A minibinder against a flavodoxin family protein

The starting design was a 92-residue minibinder that laid one strand alongside a strand of its target, a flavodoxin family protein from an uncultured Veillonella species. All structures and binding outcomes here came from prediction, and none from measurement.

Target: MSTIILYSSLTGNTKSVAEAMASVMPEGTPCVPVKEAPANLGDYDTVFLGFWVDRGTANKEATKLIETLTNKHIVFFATLGMYADSDHARESIEKASALLPNKESL

Starting binder: QNWFYMERGNRKYLVIDASDYPYDADDERYLADNPFPRPPTPEERRRYRELRRQRAEARYDEELDRYEVVFLDEKGEVVRVIPAEEILRLAQ

Structure prediction before any mutation:
């Protein structure tokens, strides 16, 4: 199973999370910013996408990528200022997920 | 809890209390944007300021013989940990 980690970060905290996660993953797992996504992104089995929550959904740079992702397994990791376990957080993640081209089961 | 895992079909989500948001807790734009669904209490503002100063790192856990994601405060002390098994579960 091939995995790549992509992140969109403004002040560096989402990047720090992405890089720390990459260190837990198998050696050689790529971890790059969204704007440096490789041309062969579609060949990966699993794509991790890290973003920060902006106005109740993924930040703008991440949203643009999300609208094109069709990989078999998609994992979002989202940073937000408070209360990861809240209705607000769930709604924000659901709004971001709704942007994916493939409308899989809920 | 400082993070939340959820799963829907073949999609997995990890939500983490960590600030990448550019505005201070006292900024009017902060209230219009999305760390808080309502005006924060003084305690919530203080917690948010603390989050802004924290950073994630990979740290090797000698007992488990593996890396974990840790969050460090300004003094370099670990304030929370996301266990490696939670991260690896996302990849499965």
């Amino acid at each position: 199973m091939s995995t790549i980690i992509l992140y969109s970060s403004l002040t560096g905290n989402t990047k720090s999370v992405a890089e720390a996660m990459a260190s837990v993953m198998p050696e050689g797992t790529p971890c790059v910013p969204v704007k440096e996504a490789p041309a062969n992104l579609g060949d990966y089995d699993t794509v991790f996408l890290g973003f920060w929550v902006d106005r109740g959904t993924a930040n703008k740079e991440a949203t643009k990528l999300i609208e094109t992702l069709t990989n078999k397994h998609i994992v979002f990791f989202a940073t937000l200022g408070m209360y990861a376990d809240s209705d607000h957080a769930r709604e924000s993640i659901e709004k971001a997920s709704a942007l994916l081209p493939n409308k899989e089961s809920l | 809890q400082n993070w939340f895992y959820m799963e829907r079909g073949n999609r997995k989500y990890l939500v983490i209390d960590a600030s990448d948001y550019p505005y201070d807790a006292d900024d009017e734009r902060y209230l219009a944007d999305n760390p808080f669904p309502r005006p924060p209490t003084p305690e919530e503002r203080r917690r948010y300021r603390e989050l802004r100063r924290q950073r994630a790192e990979a740290r090797y856990d000698e007992e488990l013989d593996r890396y974990e994601v840790v969050f460090l405060d300004e003094k370099g002390e670990v304030v929370r940990v996301i266990p490696a098994e939670e991260i690896l579960r996302l990849a499965q």

Binder K12, L14, I16 and M18's starting counterpart, A18, formed backbone hydrogen bonds along target I74 to L80. Just beyond them, binder D20 hydrogen-bonded into target S9 to T14, while binder A58, V69 and I87 lay against the target helix bearing A20, M21 and V24. Below, residues belong to the binder unless marked as the target's.

Trial 1, E44→K/Y48→F/L88→A, left computed binding about level with the start. Helix position 44 lost its hydrogen bond to target Y83, F48 still met target G81, and loop residue A88 no longer reached target V24. The lost contacts seemed dispensable, or were offset by new ones from Y30.

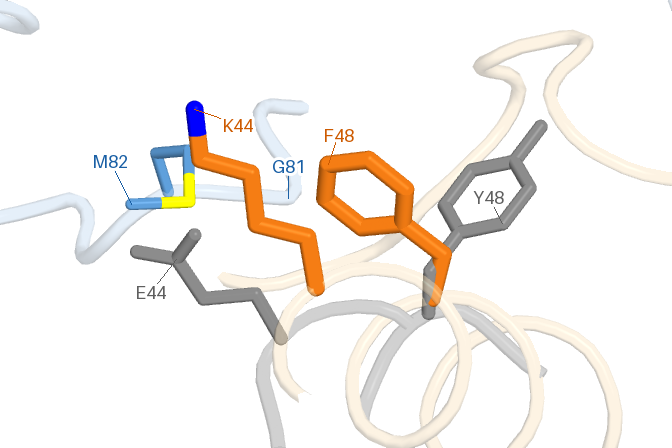
E44→K/Y48→F beside target G81 and M82, with old side chains gray, new ones orange and target residues blue. Throughout, dashed lines are the polar contacts of just the one model drawn; a bond that most other predictions lack is treated as absent in the text.

Trial 2, L14→R/D33→E/L51→F/Y67→V, was strongly disfavored by the calculation. The binder took a different pose, strand position 14 lost its pairing with target F76 and A78, and position 33 lost its salt bridge to target R55. A charge beside hydrophobic target F77 may have contributed.

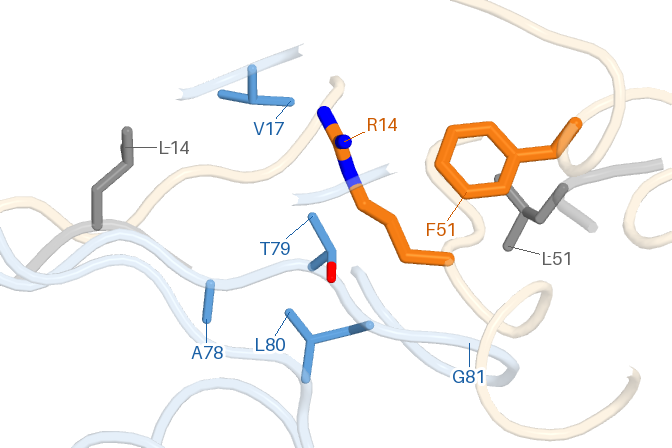
L14→R/L51→F with target V17 and A78 to G81.

In trial 3, M6→L/D33→Q made little difference to computed binding. Strand position 6 let go of target I93, and neutral Q33 could not keep the salt bridge to target R55. That loop charge pair apparently mattered little, though new hydrogen bonds elsewhere may have compensated.

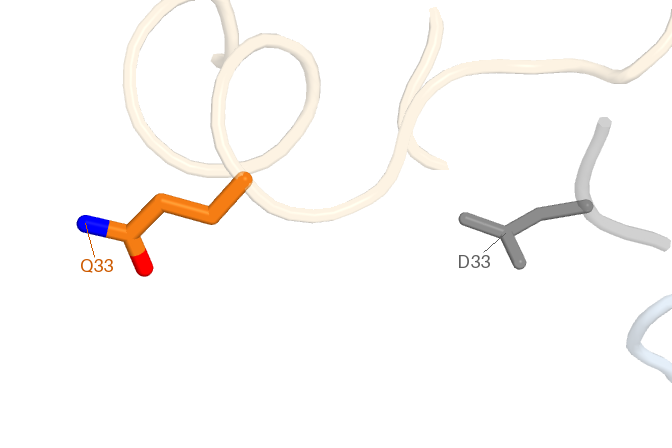
D33→Q, with no target residue near enough to draw.

Trial 4 tried L14→M/L51→M/Y67→F, and computed binding held steady, so the start remained the running best. M14 preserved the strand pairing without leucine's contact with target F77, suggesting some tolerance for another nonpolar side chain. M51 and F67 only grazed the target.

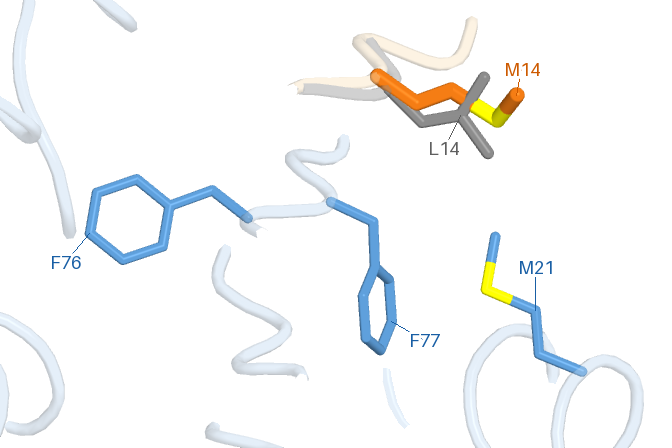
L14→M near target M21, F76 and F77.

With trial 5, F4→W/V15→M/A18→M, computed binding went up, giving a new running best. Strand residue M15 kept valine's contacts with target L80 and A84 and also reached A89 and I93. Loop residue M18 added target N13 and V17, while W4 lost target R90. The long, flexible methionines probably filled space that smaller residues had left empty, although none of the changes was tested alone.

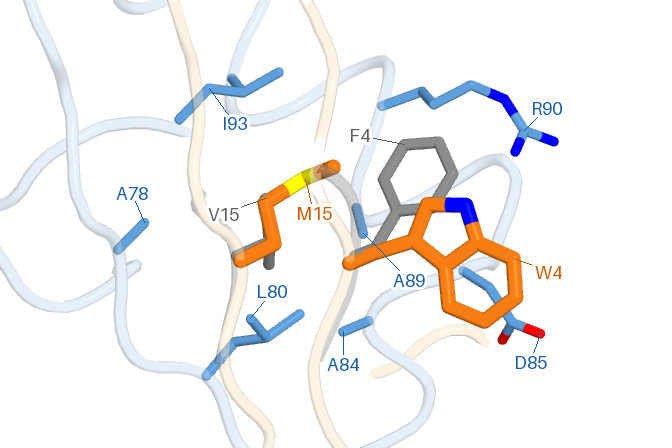
F4→W/V15→M among target L80, A84, D85, A89, R90 and I93.

Trial 6, F71→I/I87→F, sent computed binding far down. Strand position 71 lost a marginal contact with target V17. Loop position 87 exchanged target V24 for target F48 and V75, while L90 lost target F48. The rigid ring may have crowded this hydrophobic patch, or removing F71 may have weakened the binder's own packing.

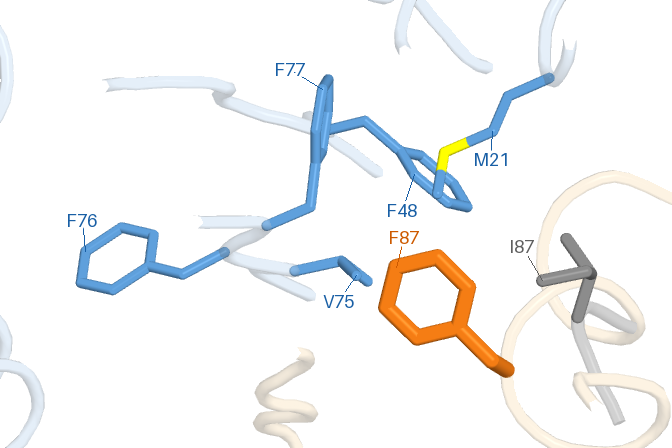
I87→F against target M21, F48 and V75.

Trial 7, A25→P/E62→K, was favored by the calculation and became the running best. Neither loop position had a consistent target contact before or after, so the contacts offered no direct explanation. Proline may have stiffened the nearby binding loop, where M18 gained a backbone hydrogen bond to target N13 and S19 settled against target L80.

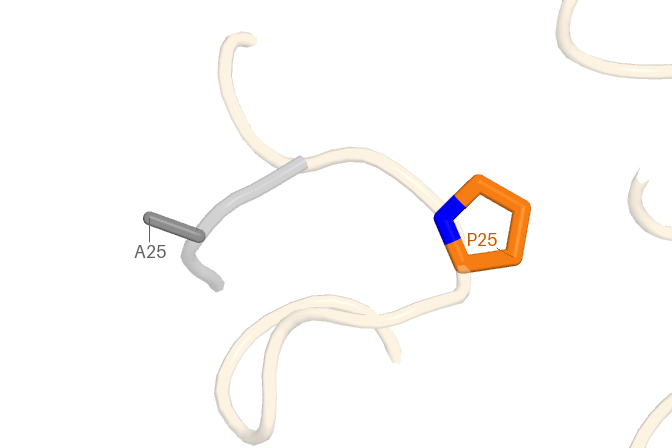
A25→P, with no target residue within drawing range.

After G9→T/D17→R in trial 8, computed binding fell. D17, at the end of the pairing strand, had rested against target Y83 and A84 and hydrogen-bonded to the latter's backbone, whereas arginine merely brushed target L80 and G81. Aspartate's short, hydrogen-bond-accepting side chain plausibly suited that loop better. Position 9 stayed peripheral.

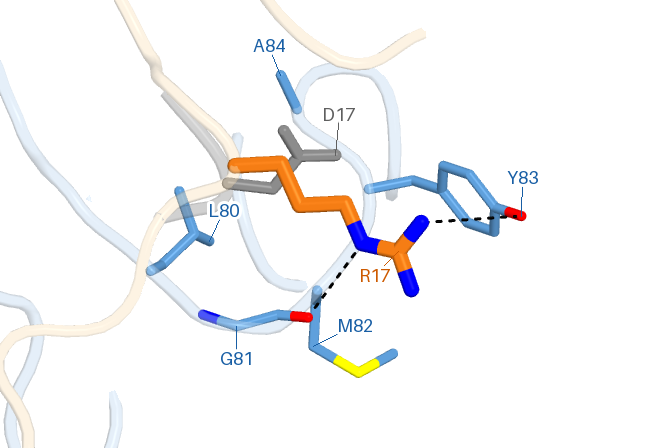
D17→R beside target L80 to A84.

Trial 9 combined I16→Q/D17→V/D33→E/R47→F and was heavily disfavored. Q16 kept the strand pairing but lost target V17, the valine at binder position 17 could not replace aspartate's hydrogen bond, and helix position 47 left target M82. Reversing the polarity of neighboring strand residues probably mismatched both with their surroundings.

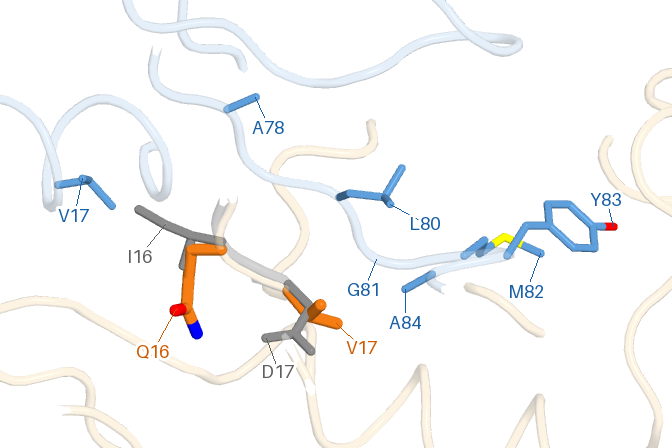
I16→Q/D17→V with target V17, A78, L80 and A84.

In trial 10, S19→A/R47→A/V69→L lowered computed binding. Loop position 19 lost its packing and backbone bond with target L80, and A47 fell short of target M82. L69 retained valine's partners, making the shortened side chains likelier causes, though a poorer leucine fit remained possible.

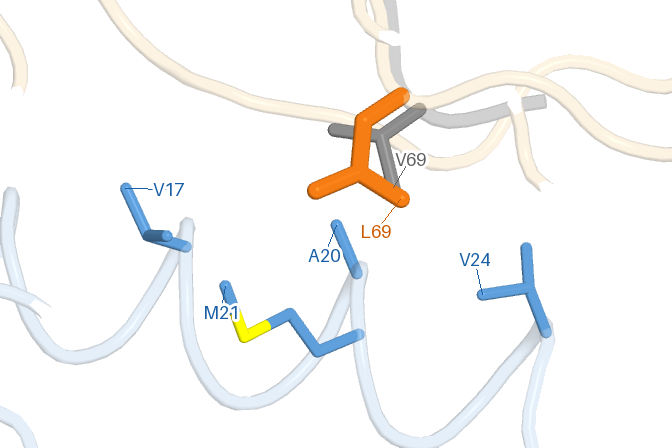
V69→L facing target V17, A20, M21 and V24.

Trial 11, P42→E/L64→K, left computed binding essentially unchanged and was not kept. Neither the helix site nor the loop site engaged the target in either design, so the new charges presumably faced solvent.

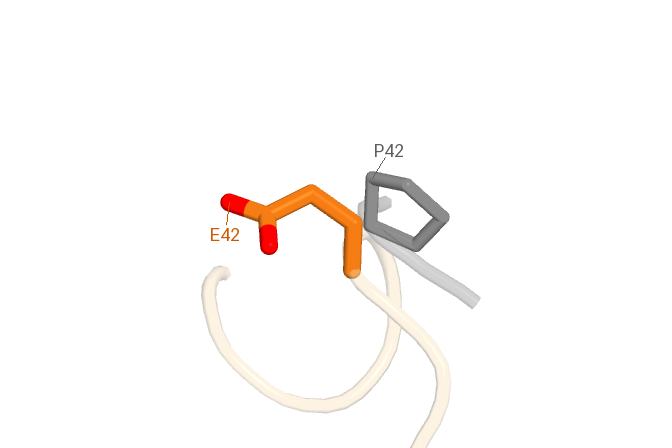
P42→E, with no target residue close enough to show.

Trial 12 introduced Y13→K/E44→P/A58→Y, and computed binding dropped sharply. The pose shifted, and strand position 13 gave up its contacts with target F76 and I93 and its hydrogen bonds to target S97 and E104. Y58 touched more of the target helix than alanine had, but its bulk may have displaced the binder. Proline could also have strained the binder's helix.

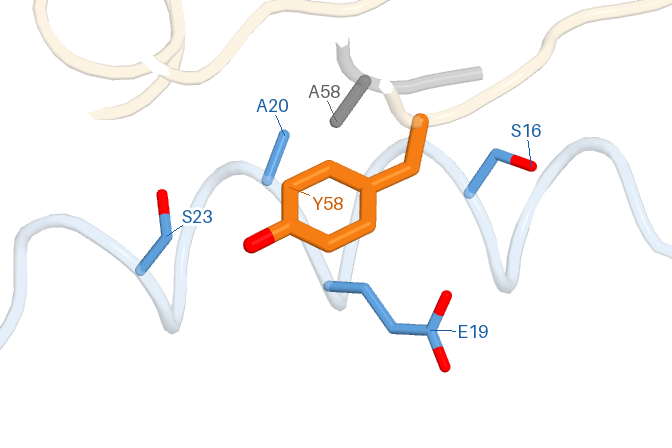
A58→Y along target S16, E19, A20 and S23.

Trial 13, K12→F/R52→N, was disfavored. Strand position 12 still paired with target I74 and F76, and helix position 52 kept its backbone bond to target N13, so local contacts did not explain the decline. Hydrogen bonds lost at N10 and M18 hinted at a wider adjustment.

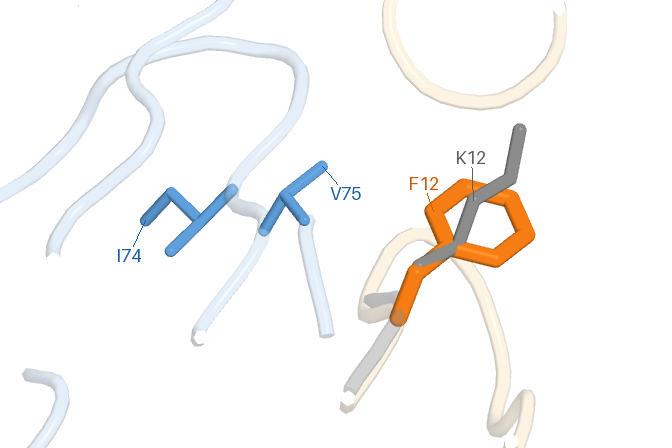
K12→F next to target I74 and V75.

With K12→R/M18→F/D20→F in trial 14, computed binding went down. R12 kept lysine's contacts, but F18 lost target V17 and L80. F20 found new neighbors at target T79 to G81 while surrendering aspartate's hydrogen bonds across target S9 to T14. That loop's backbone amides and hydroxyls suit a carboxylate, and a nonpolar ring was probably a poor substitute.

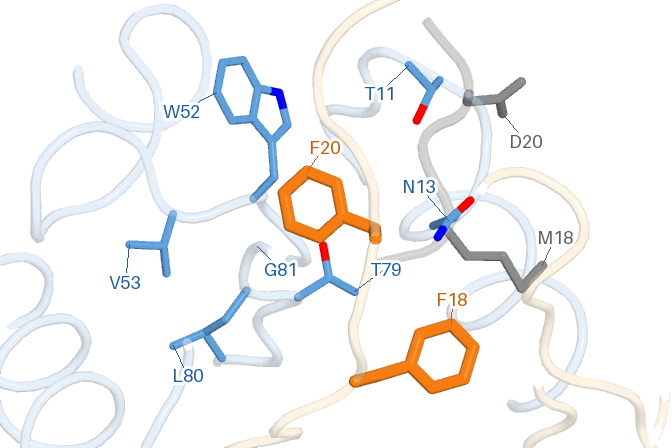
M18→F/D20→F among target T11, N13, W52 and T79 to G81.

Trial 15, M18→K/S19→R/E57→Q/E68→I, was strongly disfavored. The calculation could not place the binder reliably, leaving no new contacts to interpret. Positions 18 and 19 had bridged target N13 and L80, so adjacent long, positive side chains there were a plausible cause.

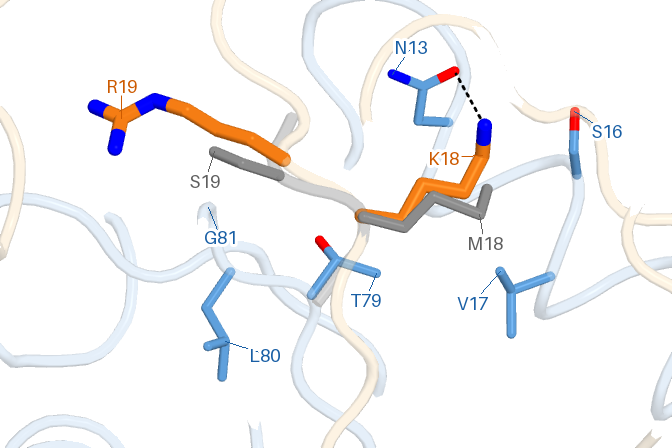
M18→K/S19→R with target N13, V17 and L80.

Trial 16 made the changes R11→L/Y13→N/L14→R, and computed binding declined. L11 lost arginine's hydrogen bonds to target S97 and N102, and position 13 lost those to target S97 and E104. R14 kept its pairing this time, so arginine there did not inevitably break the sheet. K12 lost its bond to target I74, suggesting that the strand's beginning had loosened.

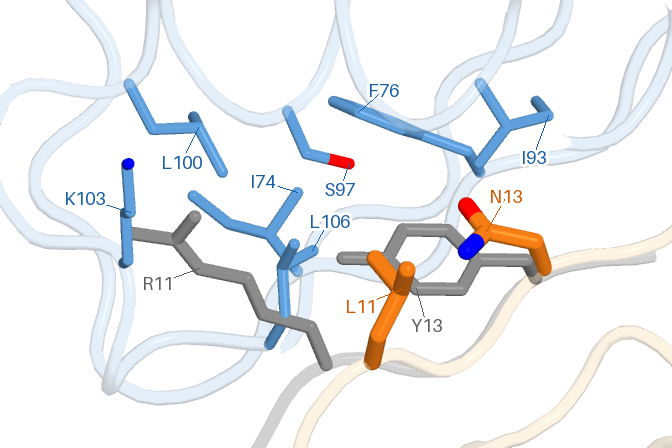
R11→L/Y13→N near target F76, I93, S97, L100 and L106.

In trial 17, K12→T/A58→Y brought computed binding far down. Both strand positions kept their partners, yet M18 and S19 lost backbone bonds to target N13 and L80, respectively. Together with trial 12, this suggested that tyrosine was too large opposite target A20, although A58→Y was never isolated.

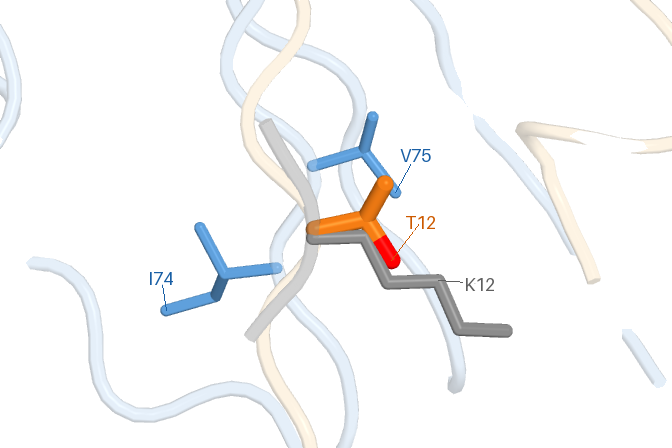
K12→T beside target I74 and V75.

Trial 18, N2→F/E28→R/V69→I/L90→P, raised computed binding and became the running best. F2 stayed marginal, R28 remained off the interface, I69 kept only target M21, and P90 released target F48 and V75. These contacts did not account for the gain. A small resettling may have helped, since Q1 gained a backbone bond to target D85, W4 met target R90 and N10 met target H73.

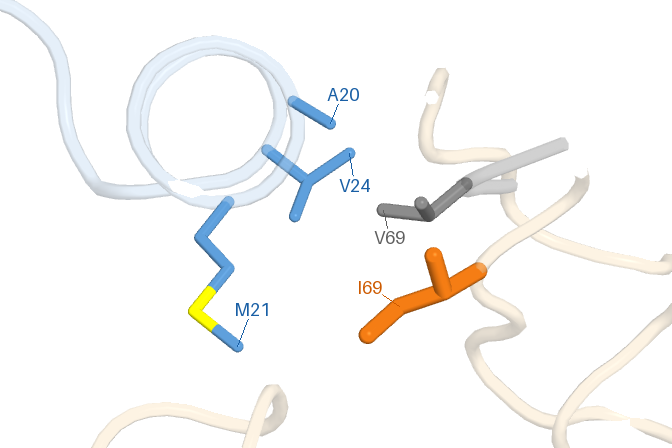
V69→I facing target A20, M21 and V24.

The overall best design carried F4→W/V15→M/A18→M, A25→P/E62→K and N2→F/E28→R/V69→I/L90→P. Its computed binding was far above the start's, and its interface was confidently predicted.

Final binder: QFWWYMERGNRKYLMIDMSDYPYDPDDRRYLADNPFPRPPTPEERRRYRELRRQRAEARYDKELDRYEIVFLDEKGEVVRVIPAEEILRPAQ

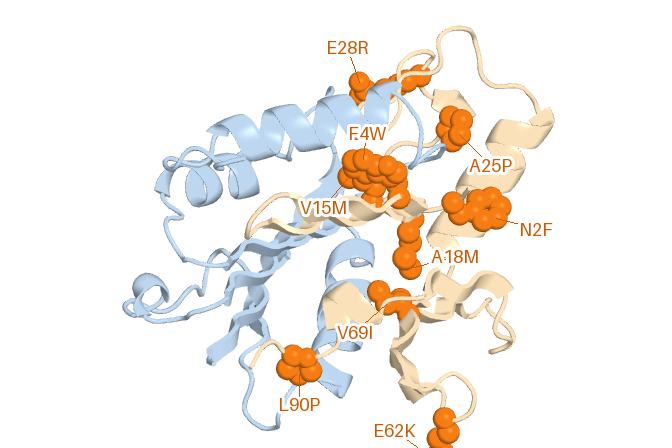
The final complex, with the target pale blue, the binder pale orange and side chains that differ from the start as orange spheres.

For this target, the predictions favor a binder whose positions 12 to 18 pair through the backbone with target I74 to L80. Around that pairing, they favor nonpolar side chains at 14 and 16, flexible methionines at 15 and 18, and R11 and Y13 combining packing with hydrogen bonds near target S97 to E104. Short acidic residues suit the target's loops, with D17 at target Y83 and A84 and D20 at target S9 to T14. Modestly sized nonpolar residues at 58, 69 and 87 suit the hydrophobic surface around target A20, M21 and V75, and R47 appears worth keeping against target M82.

The predictions argue against large rings at 20, 58 or 87, positive charges at 13, 14 or 17 to 19, and trading hydrogen bonds for bulk. Because every trial combined changes, these preferences for individual positions remain inferences.